Substitutions in a minibinder against a DUF6514 family protein

The target was a DUF6514 family protein from Evtepia sp.

Target sequence: MRKLLLGEADLTEWAGDPLTCRYQLLVRTTPPPVCCESYGISVEIVQTGEREEVWDLTVRPDRIQELAEQLIGGGVTPCSLRDIVEDWL

Starting binder sequence: GPQVTVSVDNLAKYLMARNKPNFMLYLYMKERGIEATEETFEFYKELRQDSGVFEELVQKIVAVNNSGEGIEEQYEKIYEELVKKMEELEAAQ

This is the structural model for those sequences.
């Protein structure tokens, strides 16, 4: 299993206090016979360590890139991640 | 392992390149009559990972994809390289 750092969103101005969300791609292999990579997303607030992870969202590289762009661009926080991803599915 | 950073706008291309060595590993196992189960596939992935072969192959595939010509012929050469490295790793067990 592997994690790839994707980027950060700085929400400090919105929050009025230091608030940075760090986004990572979660990668693991699906069971045979396909044995392809399955992708998920992790969001962490750097300042507090609050984190949410959702594994196995898609096996498609193009779909997970689209989601990551939306999450980072929207400044999605850990507490919102699961709801947003559920609607995206 | 070390943390890897990938620009989001290049993520899909990178992930597509990462999937090629895994398919090549599956083909390696199939040609040798090794049944691909979760346990056997994970064993060979770890064997390849411990040697650094996987990361080396991914970088070669990225370079091939960027070249735009003779891609299939270059993949065949990369597969032959995988085969040699896997045989060496198995012999060292």

All structures and binding effects described here came from computation, not from measurement.

Trial 1. The substitution N19K was classed as strongly affinity-reducing in the prediction. N19, in the binder's first helix, had rested against target E37 and hydrogen-bonded to target Y39. Lysine might have been expected to pair with the glutamate, but the variant could not be placed on the target with confidence. Perhaps the long, charged side chain fitted poorly where a compact amide had sat. The starting design remained the current lead.

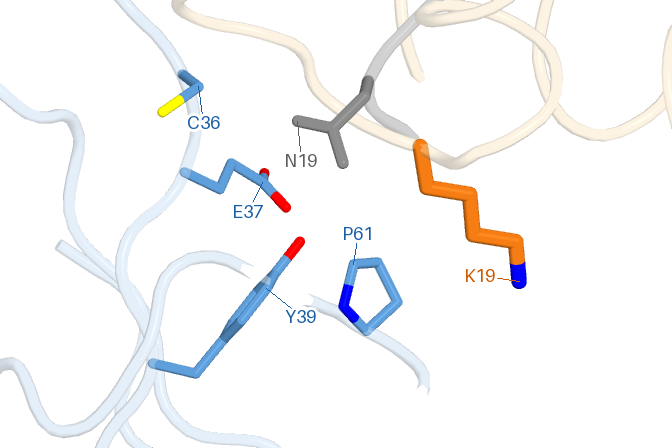
N19K laid onto the earlier design's pose near target C36, E37, Y39 and P61, with the old side chain gray, the new one orange and target residues blue. The close-ups each come from a single predicted structure, whose polar contacts are dashed; the text goes by what most predictions agree on, which may be fewer bonds.

Trial 2. With A12I, binding dropped steeply, according to the model. Binder A12, in the same helix, had lain against P61 and Q65 on a target helix, its backbone hydrogen-bonded to Q65. No reliable arrangement emerged with isoleucine. It branches right beside the backbone, which may be awkward where two helices approach closely. The substitution was dropped.

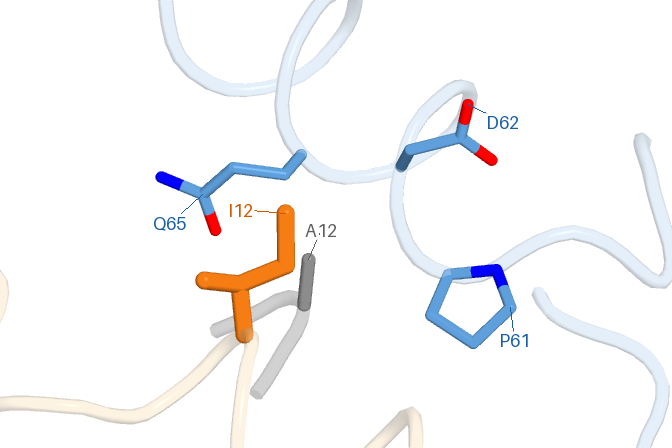
A12I beside target P61, D62 and Q65.

Trial 3. Computed against the current lead, A12K with Q49E came out positive for binding. Binder K12 kept alanine's contacts and also reached target D62, a suitable neighbor for a positive charge, although no salt bridge was seen. In the binder's second helix, E49 still lay against target R2, now making a salt bridge where glutamine had made a hydrogen bond. Elsewhere, binder N22 gained a hydrogen bond to target E37, binder E46 gained one to the backbone of target M1, and binder E38 settled against target P31. Hydrogen bonds from the binder's V8 and D9 backbones to target Q65 were lost, as was that from binder N19 to target Y39. Better charge matching plausibly explained the gain, but neither substitution could be credited alone. Both were carried forward.

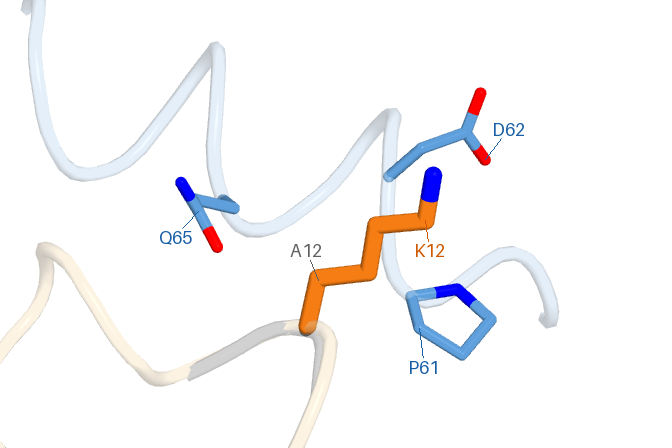
A12K beside target P61, D62 and Q65.

Trial 4. Per the model, D9N with R18V probably lowered affinity a great deal. In the first helix, binder D9 had sat near the like-charged target E69, while binder R18 had lain against target E37 in a salt bridge. The variant had no dependable placement. Since asparagine should have eased the repulsion, losing the arginine seemed the likelier cause, though the pair was not separated. Neither was kept.

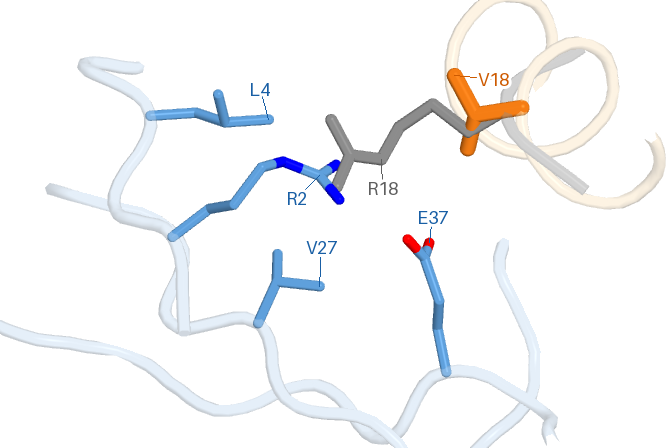
R18V near target R2, L4, V27 and E37.

Trial 5. Compared with the current lead, the binder carrying R18F and E46Y showed a large loss of predicted affinity. Binder R18 had paired with target E37, and binder E46, in the second helix, had paired with target R2 and hydrogen-bonded to the target M1 backbone. Aromatic rings can form neither salt bridge, which may be why no convincing complex emerged. Both were discarded.

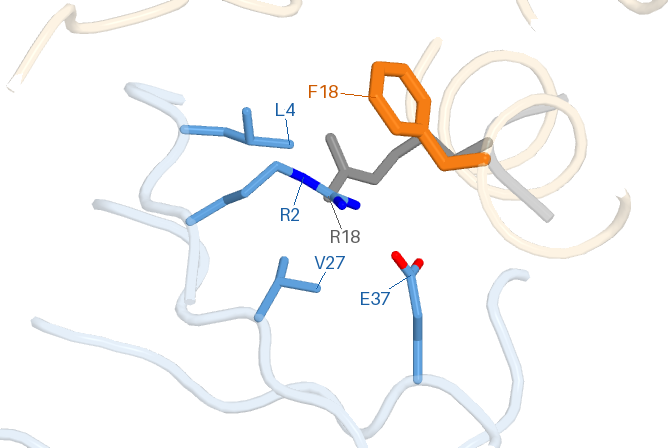
R18F near target R2, L4, V27 and E37.

Trial 6. In simulations of the complex, the Q3E and N10Q variant bound about as favorably as the current lead. Binder Q3, in the N-terminal loop, had only grazed target K3, L5 and Q24, whereas E3 hydrogen-bonded to Q24. Binder residue 10 just brushed target Q65 with either amide, and binder Y26 picked up contact with target C35. These additions apparently counted for little, and the lead was unchanged.

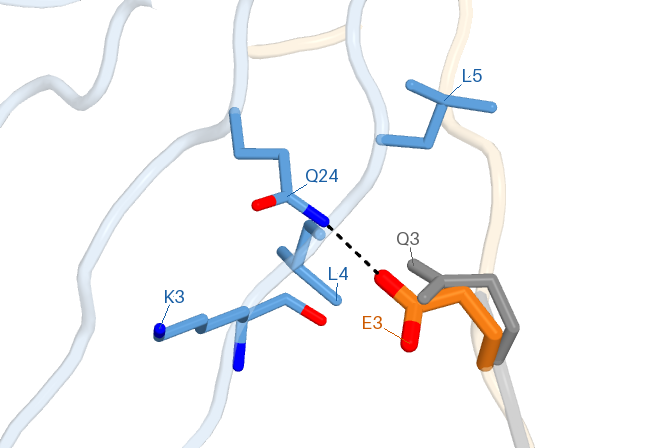
Q3E near target K3, L4, L5 and Q24.

Trial 7. Q3E on its own was predicted to be affinity-neutral. This time the binder's glutamate replaced glutamine's glancing contacts with a salt bridge to target R22. Its change of partner between trials suggested a mobile side chain at the rim, where water competes well for charged groups. It was not adopted.

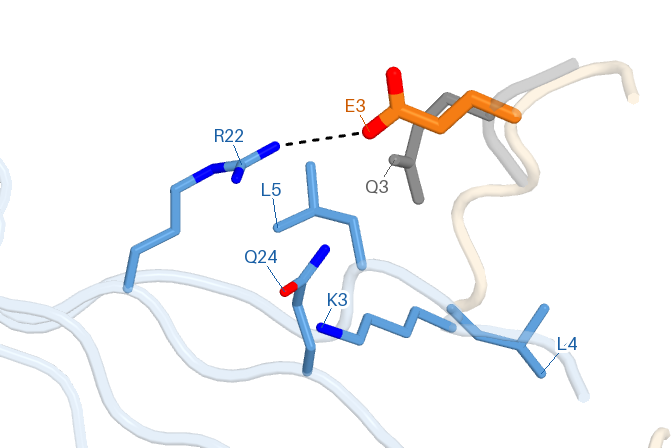
Q3E near target K3, L5, R22 and Q24.

Trial 8. With R48L, modelled binding rose. Neither side chain at this position in the binder's second helix made lasting contact with the target. Elsewhere, however, binder Y26 came against target C35, and binder K45 formed a salt bridge with target E37. The effect was presumably indirect, perhaps through how the helix sat or through removal of a positive charge. R48L joined the current lead.

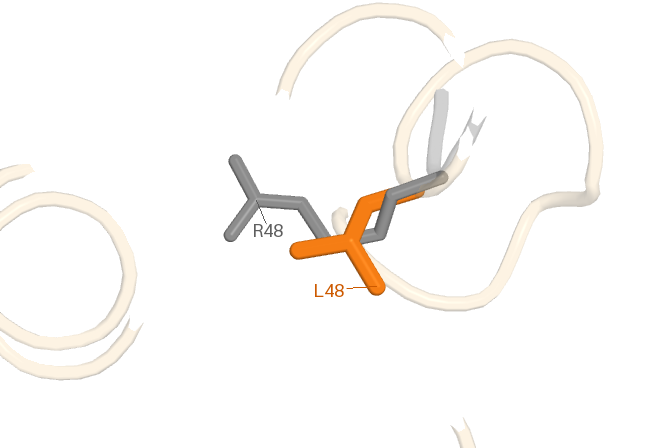
R48L, with no target residue close enough to be drawn.

Trial 9. The computed outcome of N19H with E46N was flat for binding. Binder N19 by now only skimmed target E37 and Y39, and histidine instead brushed target C35. Binder N46 gave up glutamate's salt bridge to target R2 and its hydrogen bond to the target M1 backbone, leaving only a faint contact with R2. Those bonds therefore looked dispensable, which pointed more toward R18F in trial 5, although tyrosine at 46 could have done harm of its own. Neither substitution was retained.

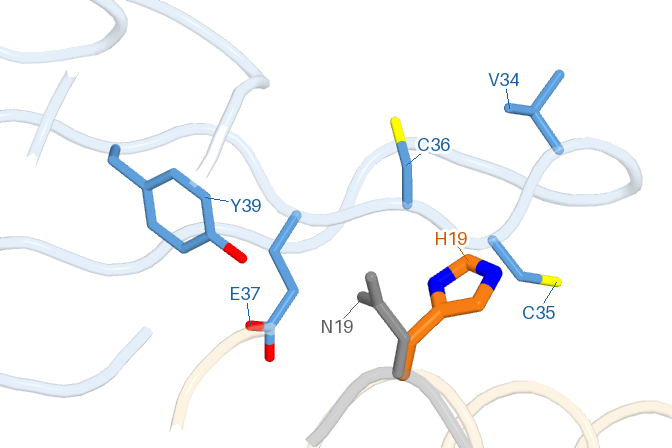
N19H near target C35, C36, E37 and Y39.

Trial 10. The model suggested that K12Y did not appreciably alter affinity. Binder Y12 still lay against target P61 and D62 and kept the backbone hydrogen bond to target Q65, though it no longer packed against that residue. Neither small size nor positive charge thus seemed essential here. Lysine and tyrosine both leave the backbone through an unbranched carbon, supporting the inference that isoleucine's branching had been the trouble. K12 stayed.

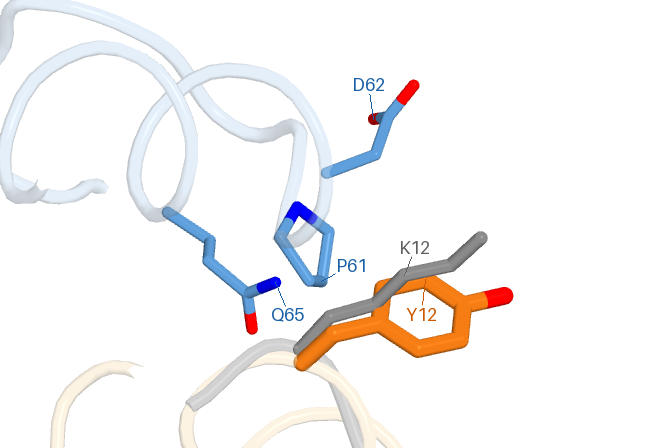
K12Y beside target P61, D62 and Q65.

Trial 11. Relative to the current lead, the binder with L15Y and N19V suffered a large predicted loss of affinity. Binder L15 had nestled among target L25, Y39 and P61, while binder N19 had only light contact with target E37 and Y39. The model found no trustworthy placement. Tyrosine may have overfilled a hydrophobic site suited to leucine, but valine, a poor helix former, could also have contributed. Both were dropped.

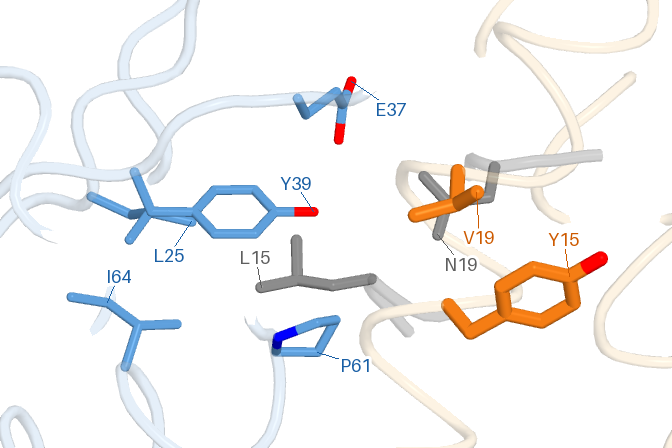
L15Y and N19V laid onto the earlier design's pose, near target L25, E37, Y39, P61 and I64.

Trial 12. In the simulated complex, the L11R and R18M variant bound far less favorably than the current lead. Binder L11, in the first helix, had packed against target L6, I64 and Q65. Arginine still touched L6 and Q65 and hydrogen-bonded to both, but lost I64. Binder M18 lay against target R2, V27 and E37 without a salt bridge. Binder L15, N19 and N22 gained contacts with target Y39, C36 and C35, respectively. Meanwhile the binder's short strand loosened: V4 lost its packing on target L4 and its backbone hydrogen bond to target L5, and T5 lost contact with L5. The new contacts apparently could not offset a charge in a hydrophobic site, a lost ion pair and weaker strand pairing. Neither substitution was kept.

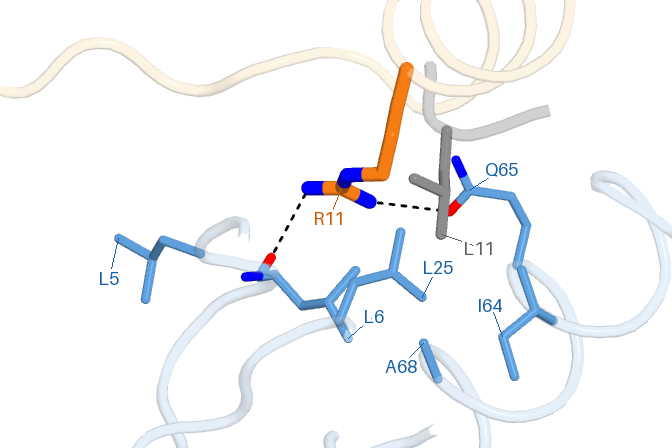
L11R near target L6, L25, I64, Q65 and A68.

Trial 13. V4L was classed as neutral for predicted affinity. Like valine, leucine in the binder's strand packed against target L4 and made a backbone hydrogen bond with target L5. Binder N22 also gained a hydrogen bond to the target C35 backbone. Since strand pairing runs through the main chain, either aliphatic residue could plausibly serve. V4 was retained.

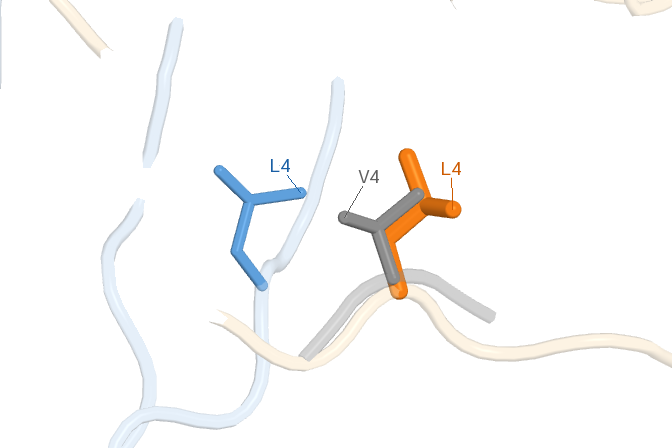
Binder V4L beside target L4.

Trial 14. With V8S and Y14A together, binding fell sharply in the model. In the first helix, binder V8 had packed against target L6, A68 and E69, and binder Y14 had covered target L4. The variant could not be positioned reliably. Both substitutions removed nonpolar surface from the interface, a likely cause, though their shares were unknown. Both were discarded.

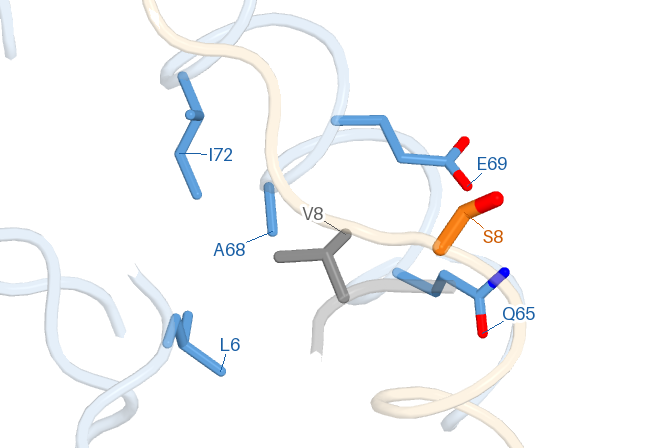
V8S laid onto the earlier design's pose, near target L6, Q65, A68, E69 and I72.

Trial 15. Computed against the current lead, P21L was positive for binding. Neither residue had any persistent contact with the target, so the contacts did not explain the gain. Position 21 lies within the binder's first helix, however, and proline lacks the backbone NH used in helical hydrogen bonding. Leucine may have steadied the helix that carried much of the interface. P21L was carried forward.

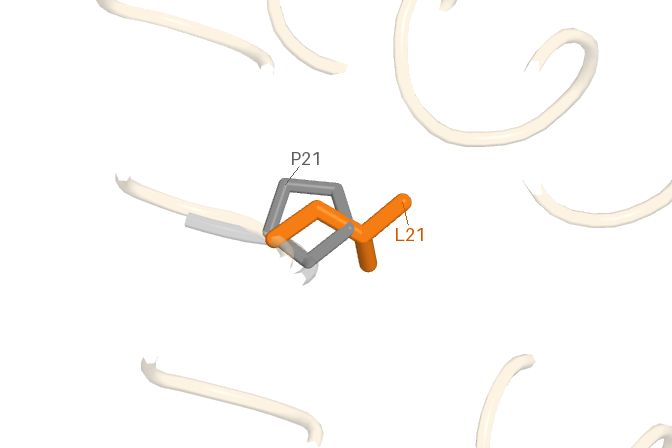
P21L, with no target residue near enough to be drawn.

Trial 16. Per the model, G1S with E76Q probably left affinity unchanged. Binder G1 had barely reached target R2, and serine made a hydrogen bond to it. Binder residue 76, in the fourth helix, stayed clear of the target in both forms. A bond from a presumably flexible chain end would be expected to add little. The lead stood.

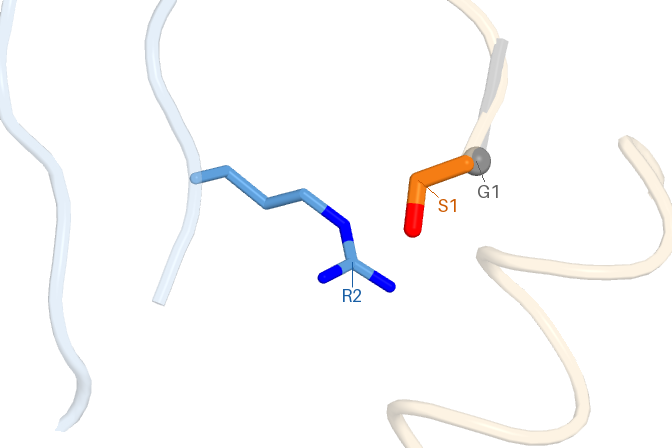
G1S beside target R2.

Trial 17. Against the current lead, the binder carrying D9R and L11S showed a large loss of computed affinity. Arginine removed binder D9's like-charge approach to target E69 but found no stable partner. Binder L11 had packed against target L6 and Q65, with a backbone hydrogen bond to Q65, whereas serine merely grazed Q65. Binder Y14 also came off target L4. Binder N19 and N22 gained contacts with target E37 and C35, evidently without compensating. Together with trial 12, this suggested that position 11 needed nonpolar bulk, although it was never changed alone. Neither substitution was adopted.

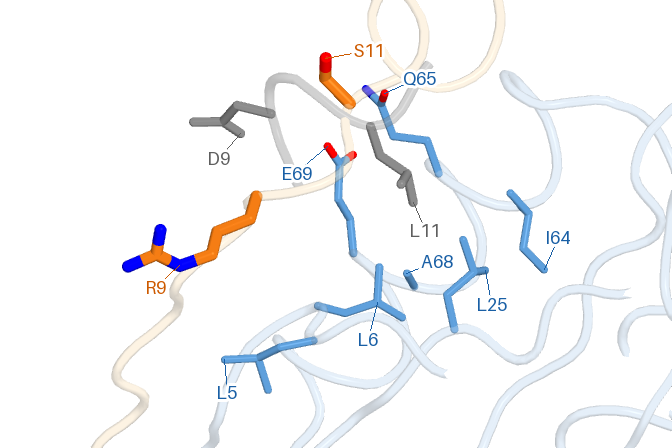
L11S and D9R near target L6, L25, I64, Q65, A68 and E69.

Trial 18. In simulations, the V83A variant bound about as well as the current lead. Neither residue, in the binder's fourth helix, engaged the target, and the smaller side chain apparently left the binding face undisturbed. V83 was kept.

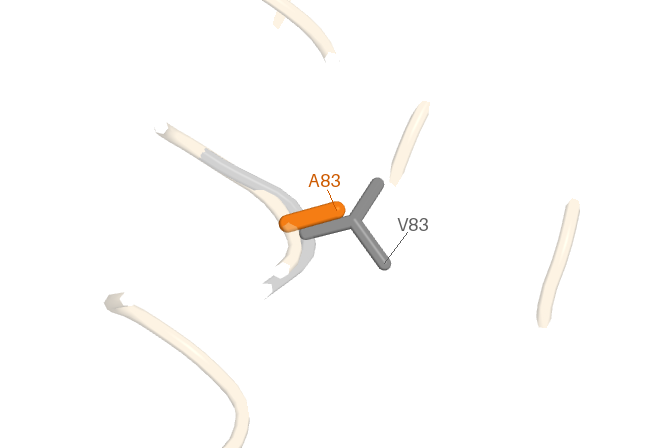
V83A, with no target residue close enough to be drawn.

Trial 19. E38A was predicted to be affinity-neutral. Binder E38, in the second helix, had rested against target P31, and alanine did the same. The contact probably needed only the carbon nearest the backbone, since proline offers a carboxylate no partner. The substitution was not taken up.

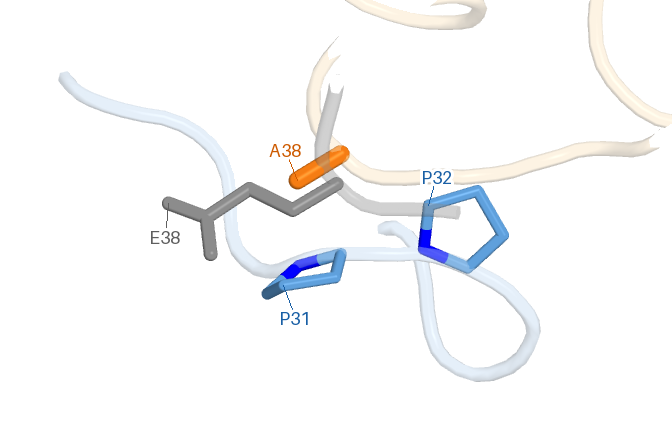
E38A beside target P31 and P32.

The best design overall was the lead from trial 15, carrying A12K, P21L, R48L and Q49E. Its predicted binding was far better than the starting design's, and its interface was modelled with confidence.

Final binder sequence: GPQVTVSVDNLKKYLMARNKLNFMLYLYMKERGIEATEETFEFYKELLEDSGVFEELVQKIVAVNNSGEGIEEQYEKIYEELVKKMEELEAAQ

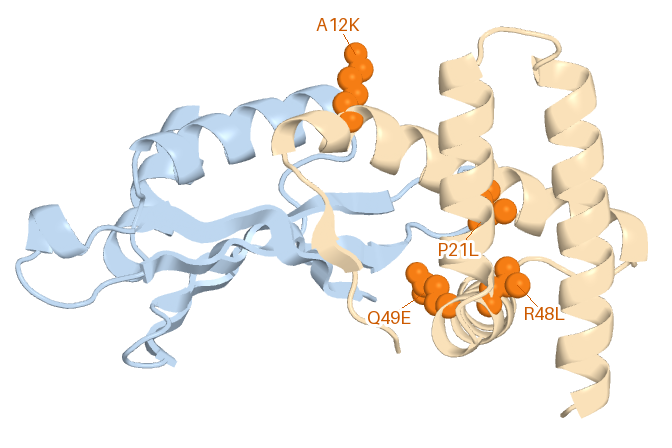
The whole final complex, with the target pale blue, the binder pale orange and the side chains that differ from the start as orange spheres.

The predictions favored a binder that paired its short strand, through V4 and V6, with the backbone of target L5 and laid a nonpolar helical face alongside. On that face, binder V8 met target A68 and E69, L11 met target L6 and Q65, Y14 covered target L4, and L15 fitted among target L25, Y39 and P61. Variants that shrank these side chains or made them more polar fared much worse, though always with a second substitution present. Binder Y26 and F41 added aromatic packing around target P32 and C35.

Around this core, the predictions favored complementary charge: binder R18 and K45 against target E37, and binder E49 and D50 against target R2. Every variant lacking R18 did poorly, again in paired substitutions. Binder position 12 accepted lysine or tyrosine, and position 19 asparagine or histidine, while isoleucine at 12 and lysine at 19 were the clearest things to avoid. Extra polar bonds at the binder's N-terminus brought no predicted benefit, whereas leucine at 21 and 48, without steady contact with the target, did, probably by supporting the helices that presented the interface.